The binder covered a helical surface of a MerR family transcriptional regulator from Gammaproteobacteria, where exposed leucines and an isoleucine lay among charged side chains. It was a nanobody (VHH) of 125 residues, numbered here sequentially rather than by an antibody scheme.

Target sequence: MQSNTDLYQLNSHLISFTQICDCCELPATTLAEMLDYGVIAPSAMTITEHEALYEAECIQKVRKAARLCRDLEVNIAGAALALDLLDEINTLRERLLIVE

Starting nanobody: QVQLVESGGGSVQAGGSLRLSCAASGSLSSLYTMGWFRQAPGKEREGVAALYTGDGSTYYANSVKGRFTVSLDNAKNTVYLQMNSLKPEDTALYYCAAQDQLTPFPFLKALYDYWGQGTQVTVSA

Predicted starting complex, target first:
């Protein structure tokens, strides 16, 4: 079980690639592949010379991608596609609730 | 952050009823689906019932349809599973779970972000 202290701290701050690996218990190579396929992206407003920073909300998306890989036996590319399609479905449903 | 706590499990004879409760706390405005899953020994965790918080739509596994009812009490932030006409096959550890994103897949466990610790239901013949 993840401690509440870790989750509280992550909700308050931008986090590093290494911190994401630690919180999600993932190898760096796995998280790098997630970055390559767009599961996560550095903040568009903040890029440092020695380390990219990420918004803490990405932790949940990384964990969801990992669960999809595990439970559905898809690779990272497939999980990234699934997450993108789910986001699009959600957007379209919100648009339908507005249209009468 | 969301925490889910189940209660109401126990032992009952076949044909009996139980009501499970799942108290939710934390950042509840981000929850779109509340679901109940169960896991019998040696089997995969499976979806039982789900409720979309936005429009109140409910979904049930075929094996429980007509016998189980899921409901939400917004005032108490509590989801219930009313289980009637219980069968020995319903014996399992029952989990409350929640999705923090709206999806059309109420029974895909990979899309559930928050899970309770589970409550045991045992139905004797």

All structures and outcomes were computed rather than measured, with each effect reflecting how a structure prediction model rated the interface.

At the start, the binder's third hypervariable loop, CDR3, made all the steady contacts. Its T103, F105 and L111 gathered around target L86, its L108 met target L72, and its A110 sat against target R67, L68 and D71. Binder D113 paired with target K64 and R67. Each round mutated the best design so far, called the template.

## Round 1: Y52->D

The mutation Y52->D in CDR2 made the modelled interaction stronger. The tyrosine had no stable partner, whereas the aspartate formed a salt bridge with target R93, plausibly adding an anchor outside CDR3. Binder L31 also settled against target E94 and L97, while binder D100 lost its salt bridge to target K64 and binder Q101 its hydrogen bond to target D87. This variant became the template.

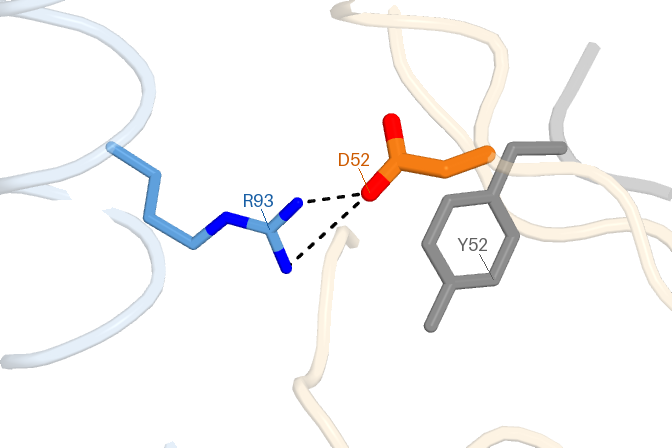
Y52->D beside target R93, with the old side chain in gray, the new one in orange and target residues in blue. Dashes in these pictures mark polar contacts in a single prediction; the text counts only contacts that most of the models share.

## Round 2: L108->T

L108->T in CDR3 was expected to hurt greatly and was discarded. The leucine had rested against target L72, and with threonine the model could not place the binder reliably. A shorter, more polar side chain probably made a poor substitute in this hydrophobic contact.

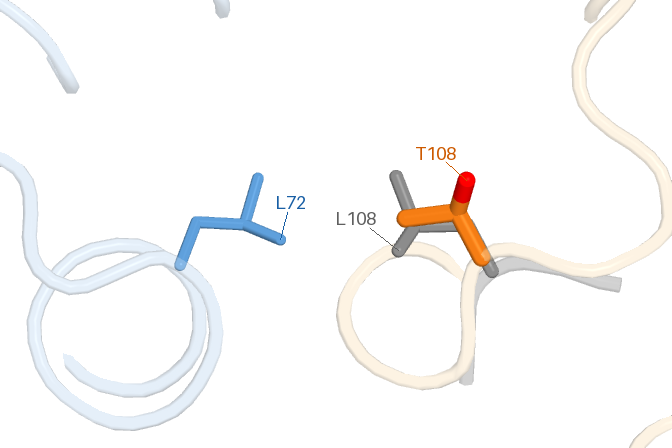
L108->T beside target L72.

## Round 3: L111->G and D113->N

Together, L111->G and D113->N in CDR3 made the modelled interaction much weaker, so the template stood. Binder L111 had lain against target K64 and L86, and binder D113 had formed salt bridges with target K64 and R67. The variant had no dependable binding geometry. Glycine removed a hydrophobic side chain and asparagine removed a charge, and either loss could have been responsible.

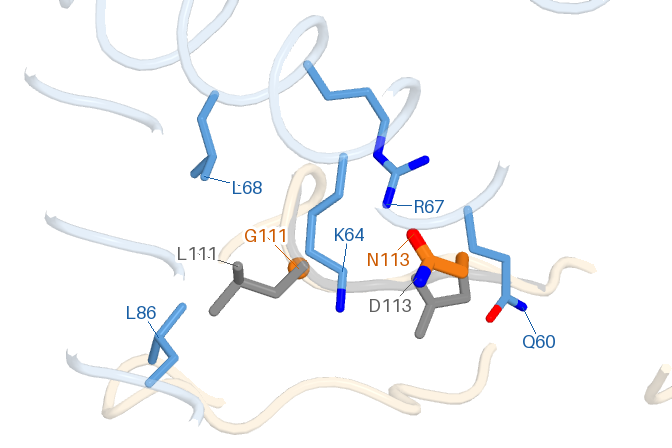
L111->G and D113->N, overlaid on the template's pose, with target Q60, K64, R67, L68 and L86.

## Round 4: A110->S

With A110->S in CDR3, the modelled interaction got weaker, and alanine was retained. Serine preserved the backbone hydrogen bond to target R67 and the packing against target R67 and D71. It even added a hydrogen bond to D71, while binder D55 gained a salt bridge with target R93. However, contact with target L68 disappeared, suggesting that a snug nonpolar fit mattered more here than extra polar bonds.

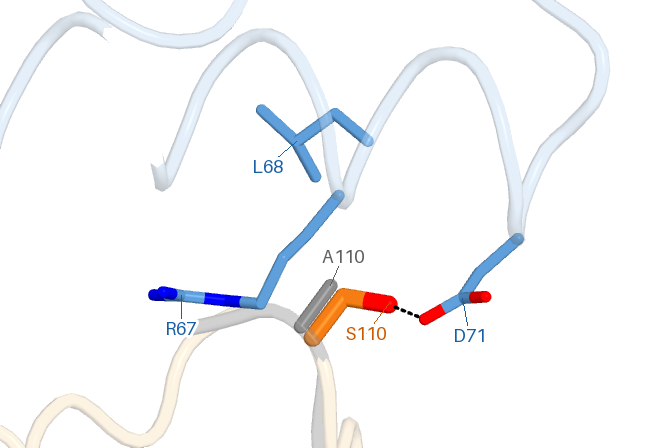
A110->S among target R67, L68 and D71.

## Round 5: A110->E

A110->E weakened the modelled interaction sharply and was dropped. Alanine had fitted against target R67, L68 and D71, but the glutamate variant could not be positioned with confidence. Although pairing with the arginine might have looked attractive, the longer side chain probably crowded the site and brought negative charge close to D71.

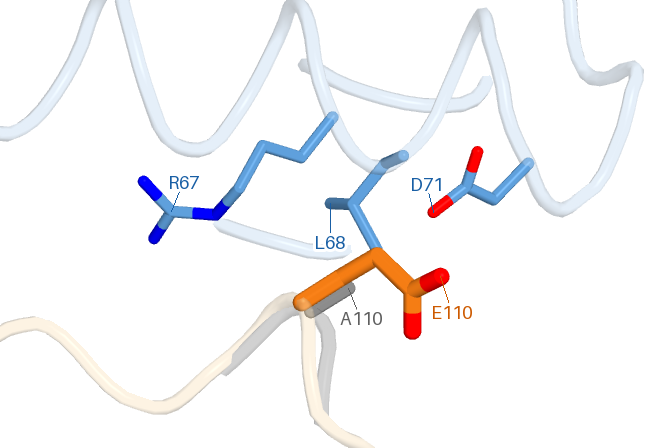
A110->E among target R67, L68 and D71.

## Round 6: F105->W

The CDR3 mutation F105->W was expected to hurt, and the template kept its phenylalanine. That ring had contacted target L86, whereas tryptophan reached both L86 and target I89. A salt bridge also appeared between binder D55 and target R93. These gains did not explain the decline, a reminder that added contacts need not improve a prediction.

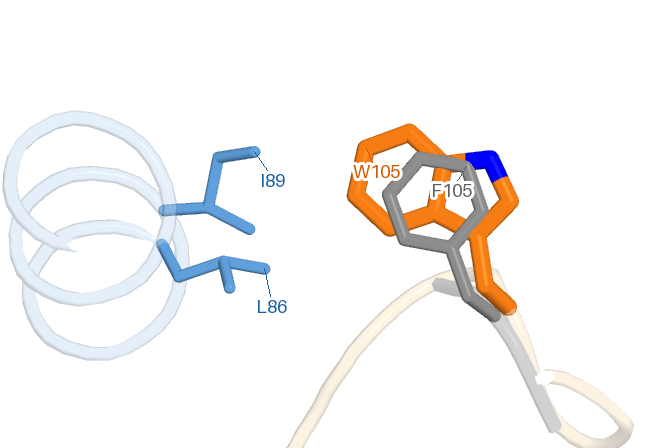
F105->W beside target L86 and I89.

## Round 7: D55->F and L111->S

Combining D55->F in CDR2 with L111->S in CDR3 left the modelled interaction far weaker, and neither was kept. Binder D55 had only grazed target R93 and L97, while binder L111 had packed against target K64 and L86. The variant's placement was uncertain. Replacing that leucine with a small polar residue seemed the likelier cause, but the two mutations were not tested separately.

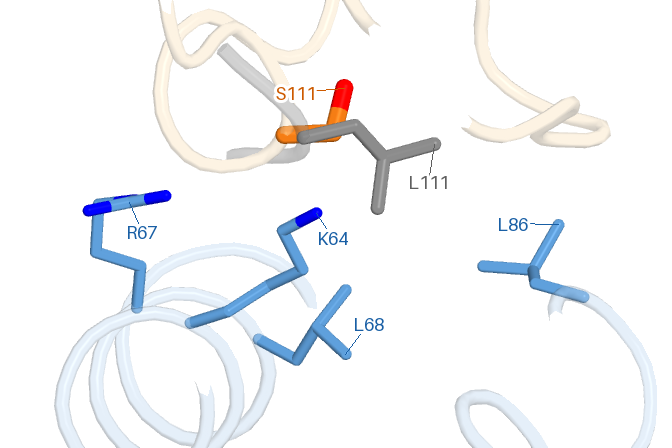
L111->S with target K64, R67, L68 and L86.

## Round 8: D113->Y

On its own, D113->Y was expected to hurt severely, leaving the template unchanged. Aspartate had paired with both target K64 and R67, and no convincing complex emerged with tyrosine. A neutral ring could not supply those salt bridges, and its bulk may have added to the cost.

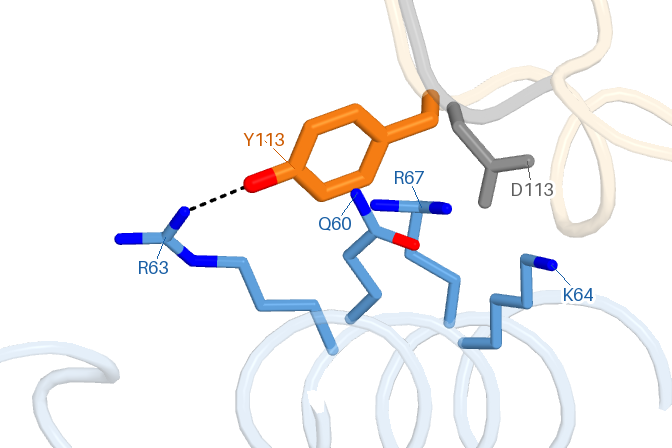
D113->Y with target Q60, R63, K64 and R67.

## Round 9: A110->D

After A110->D, the modelled interaction was much weaker, and the mutation was rejected. Alanine's close fit against target R67, L68 and D71 gave way to an unreliable arrangement. Aspartate, though shorter than glutamate, presumably still put too much bulk and charge beside a leucine and another acid.

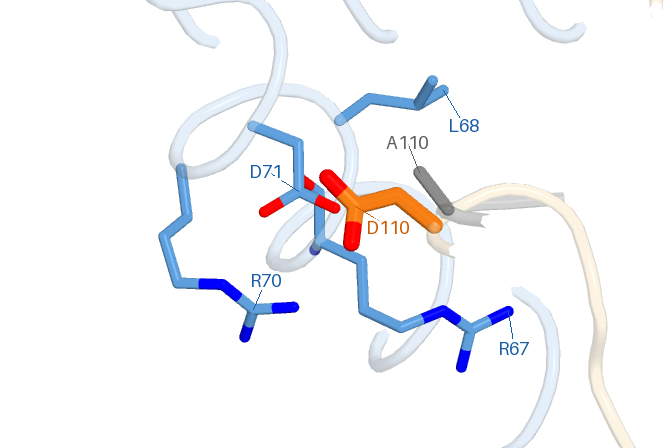
A110->D, overlaid on the template's pose, with target R67, L68, R70 and D71.

## Round 10: Y112->F and D113->Q

The CDR3 pair Y112->F and D113->Q greatly weakened the modelled interaction and was set aside. Binder Y112 had only brushed target R67, whereas binder D113 had held the salt bridges to target K64 and R67. No trustworthy contacts could be read from the variant. Loss of the charge fitted rounds 3 and 8, although a role for the missing tyrosine hydroxyl could not be excluded.

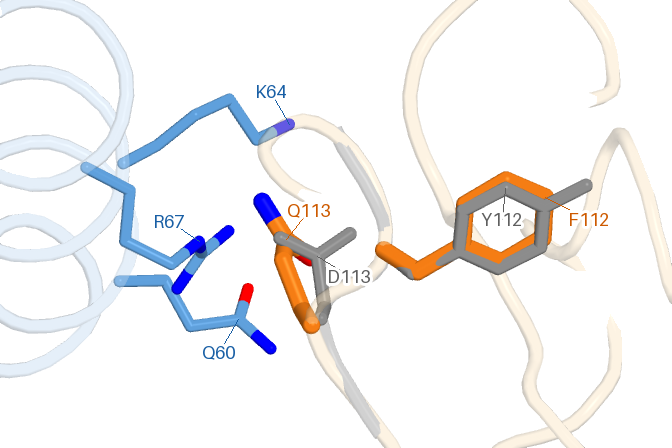
Y112->F and D113->Q, overlaid on the template's pose, with target Q60, K64 and R67.

## Round 11: L108->R

L108->R was expected to hurt substantially, so leucine stayed. The model no longer settled on a clear binding mode. Arginine offered a long, charged side chain where leucine had met target L72, and, like threonine, it probably suited that nonpolar partner poorly.

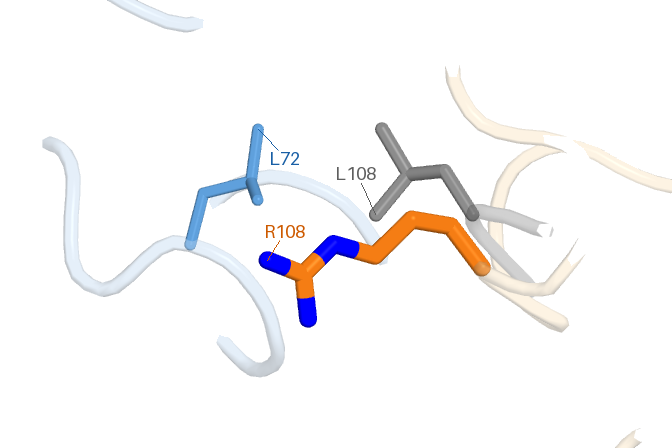
L108->R beside target L72.

## Round 12: L31->H

In CDR1, L31->H strengthened the modelled interaction and was carried forward. Leucine had leaned on target E94 and L97. Histidine kept both contacts and added a hydrogen bond to E94. Its ring, offering both a flat packing surface and a hydrogen bond donor, appeared to suit this partly charged, partly nonpolar patch.

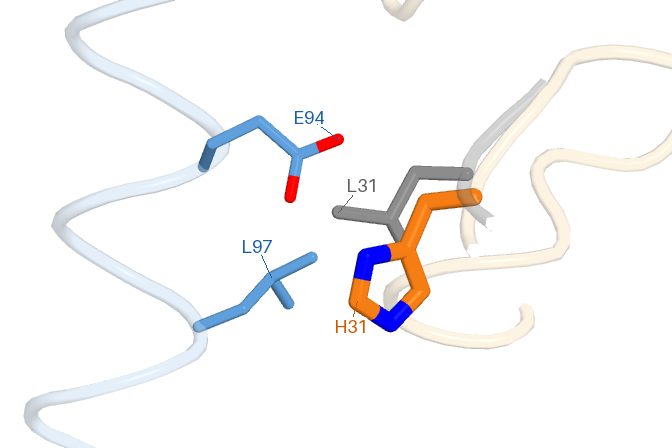
L31->H beside target E94 and L97.

## Round 13: D52->A

The modelled interaction got weaker with D52->A, which was not adopted. Aspartate had formed a salt bridge with target R93, which alanine hardly reached. Binder H31, Q101 and T103 also lost their respective contacts with target L97, K64 and L86. The likely problem was that a methyl group offered little in exchange for the charge pair.

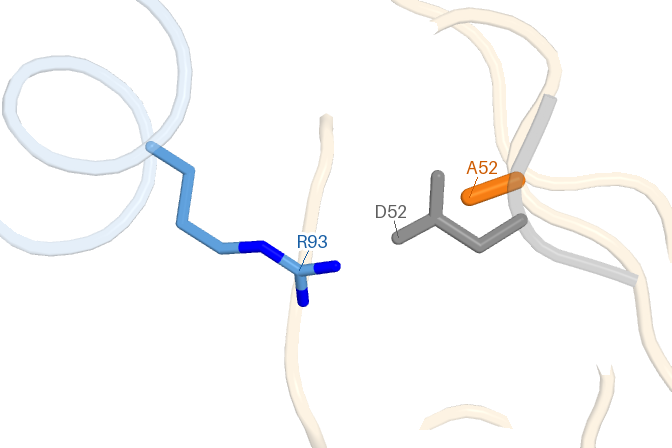
D52->A beside target R93.

## Round 14: L111->F

L111->F made the modelled interaction far weaker, and the template was retained. Leucine had been in contact with target L86, but with phenylalanine the binder's position became doubtful. Hydrophobicity alone seemed insufficient here, perhaps because a rigid ring could not fit the space occupied by a branched leucine.

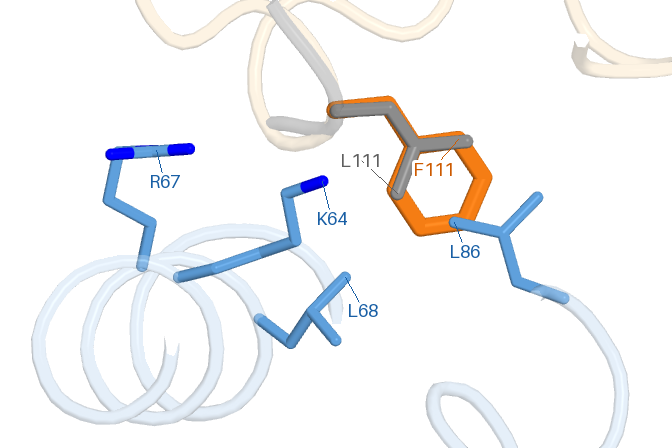
L111->F with target K64, R67, L68 and L86.

## Round 15: D52->Y and L102->Y

D52->Y, which restored the starting residue in CDR2, and L102->Y in CDR3 were together expected to help, and both entered the template. Binder Y52 gave up the salt bridge with target R93, instead forming a hydrogen bond to target E94 and packing against target L97. Binder Y102 kept leucine's contact with R93 and its backbone hydrogen bond to target N90, adding contact with target I89 and a hydrogen bond to R93.

That arginine also gained a salt bridge from binder D55 and a hydrogen bond from binder S57, although the three contacts lost elsewhere in round 13 vanished here too. New partners for R93 may have made D52 dispensable, which would reconcile this result with round 1, but neither mutation was tested alone on this template.

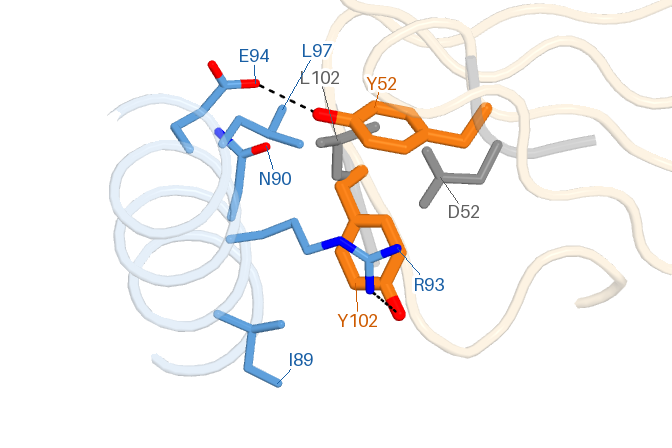
D52->Y and L102->Y with target I89, N90, R93, E94 and L97.

## Round 16: L108->I

L108->I left the modelled interaction essentially unchanged, and the template kept leucine. Isoleucine maintained the contact with target L72, while binder L111 picked up one with target L68. Set beside threonine and arginine, this suggested that the position needed a nonpolar side chain of about this size, with some freedom in its branching.

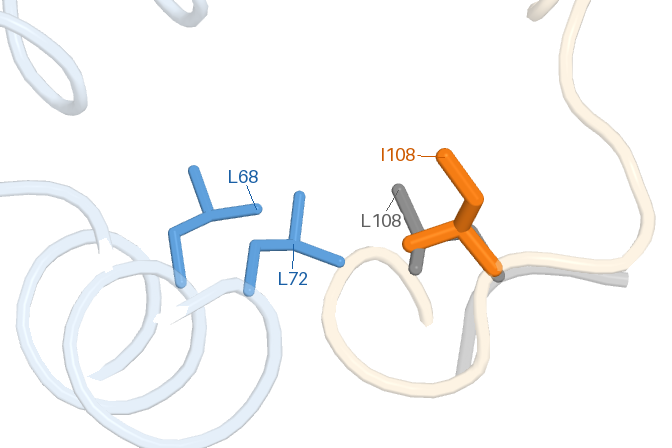
L108->I beside target L68 and L72.

## Round 17: F105->V

F105->V was expected neither to help nor to hurt, and it was not taken up. Valine only skimmed target L86, against which phenylalanine had packed. Meanwhile, binder H31, P104 and L111 gained contacts with target L97, L86 and L68, respectively, which may have compensated for the smaller side chain.

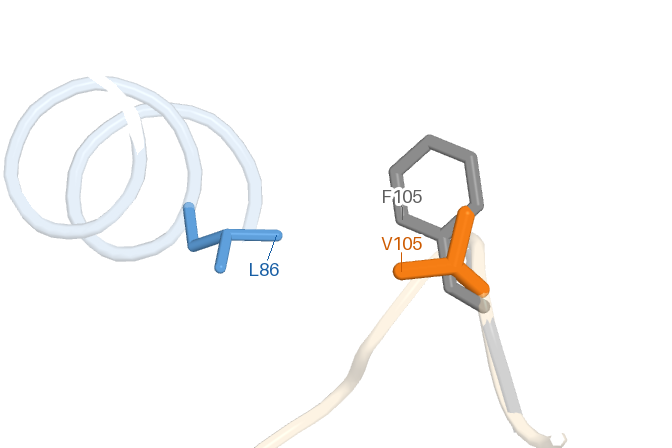
F105->V beside target L86.

## The resulting design and its lessons

The best design overall was the template from round 15, whose modelled interaction was much stronger than at the start and whose interface was predicted with confidence. Because position 52 had returned to tyrosine, it differed from the starting nanobody only by L31->H and L102->Y.

Final nanobody: QVQLVESGGGSVQAGGSLRLSCAASGSLSSHYTMGWFRQAPGKEREGVAALYTGDGSTYYANSVKGRFTVSLDNAKNTVYLQMNSLKPEDTALYYCAAQDQYTPFPFLKALYDYWGQGTQVTVSA

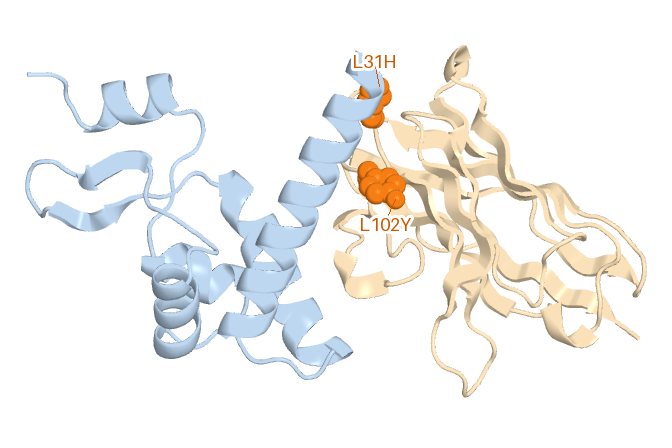
The final complex, with the target in pale blue, the binder in pale orange and the side chains changed by L31->H and L102->Y as orange spheres.

The predictions favored a CDR3 core with leucine or isoleucine at binder position 108 against target L72, a small alanine at 110 against target R67, L68 and D71, leucine at 111 against target L86, and aspartate at 113 facing target K64 and R67. They disfavored polar or charged replacements at binder positions 108 and 110, and phenylalanine at 111. Every variant that shrank 111 or neutralized 113 also fared much worse, though most carried a second mutation. Binder position 105 accepted phenylalanine or valine better than tryptophan.

The predicted gains came around target R93, E94 and L97. There the model favored side chains able both to pack and to form hydrogen bonds, namely histidine at binder position 31 and tyrosines together at 52 and 102, with a nearby binder aspartate to pair with target R93.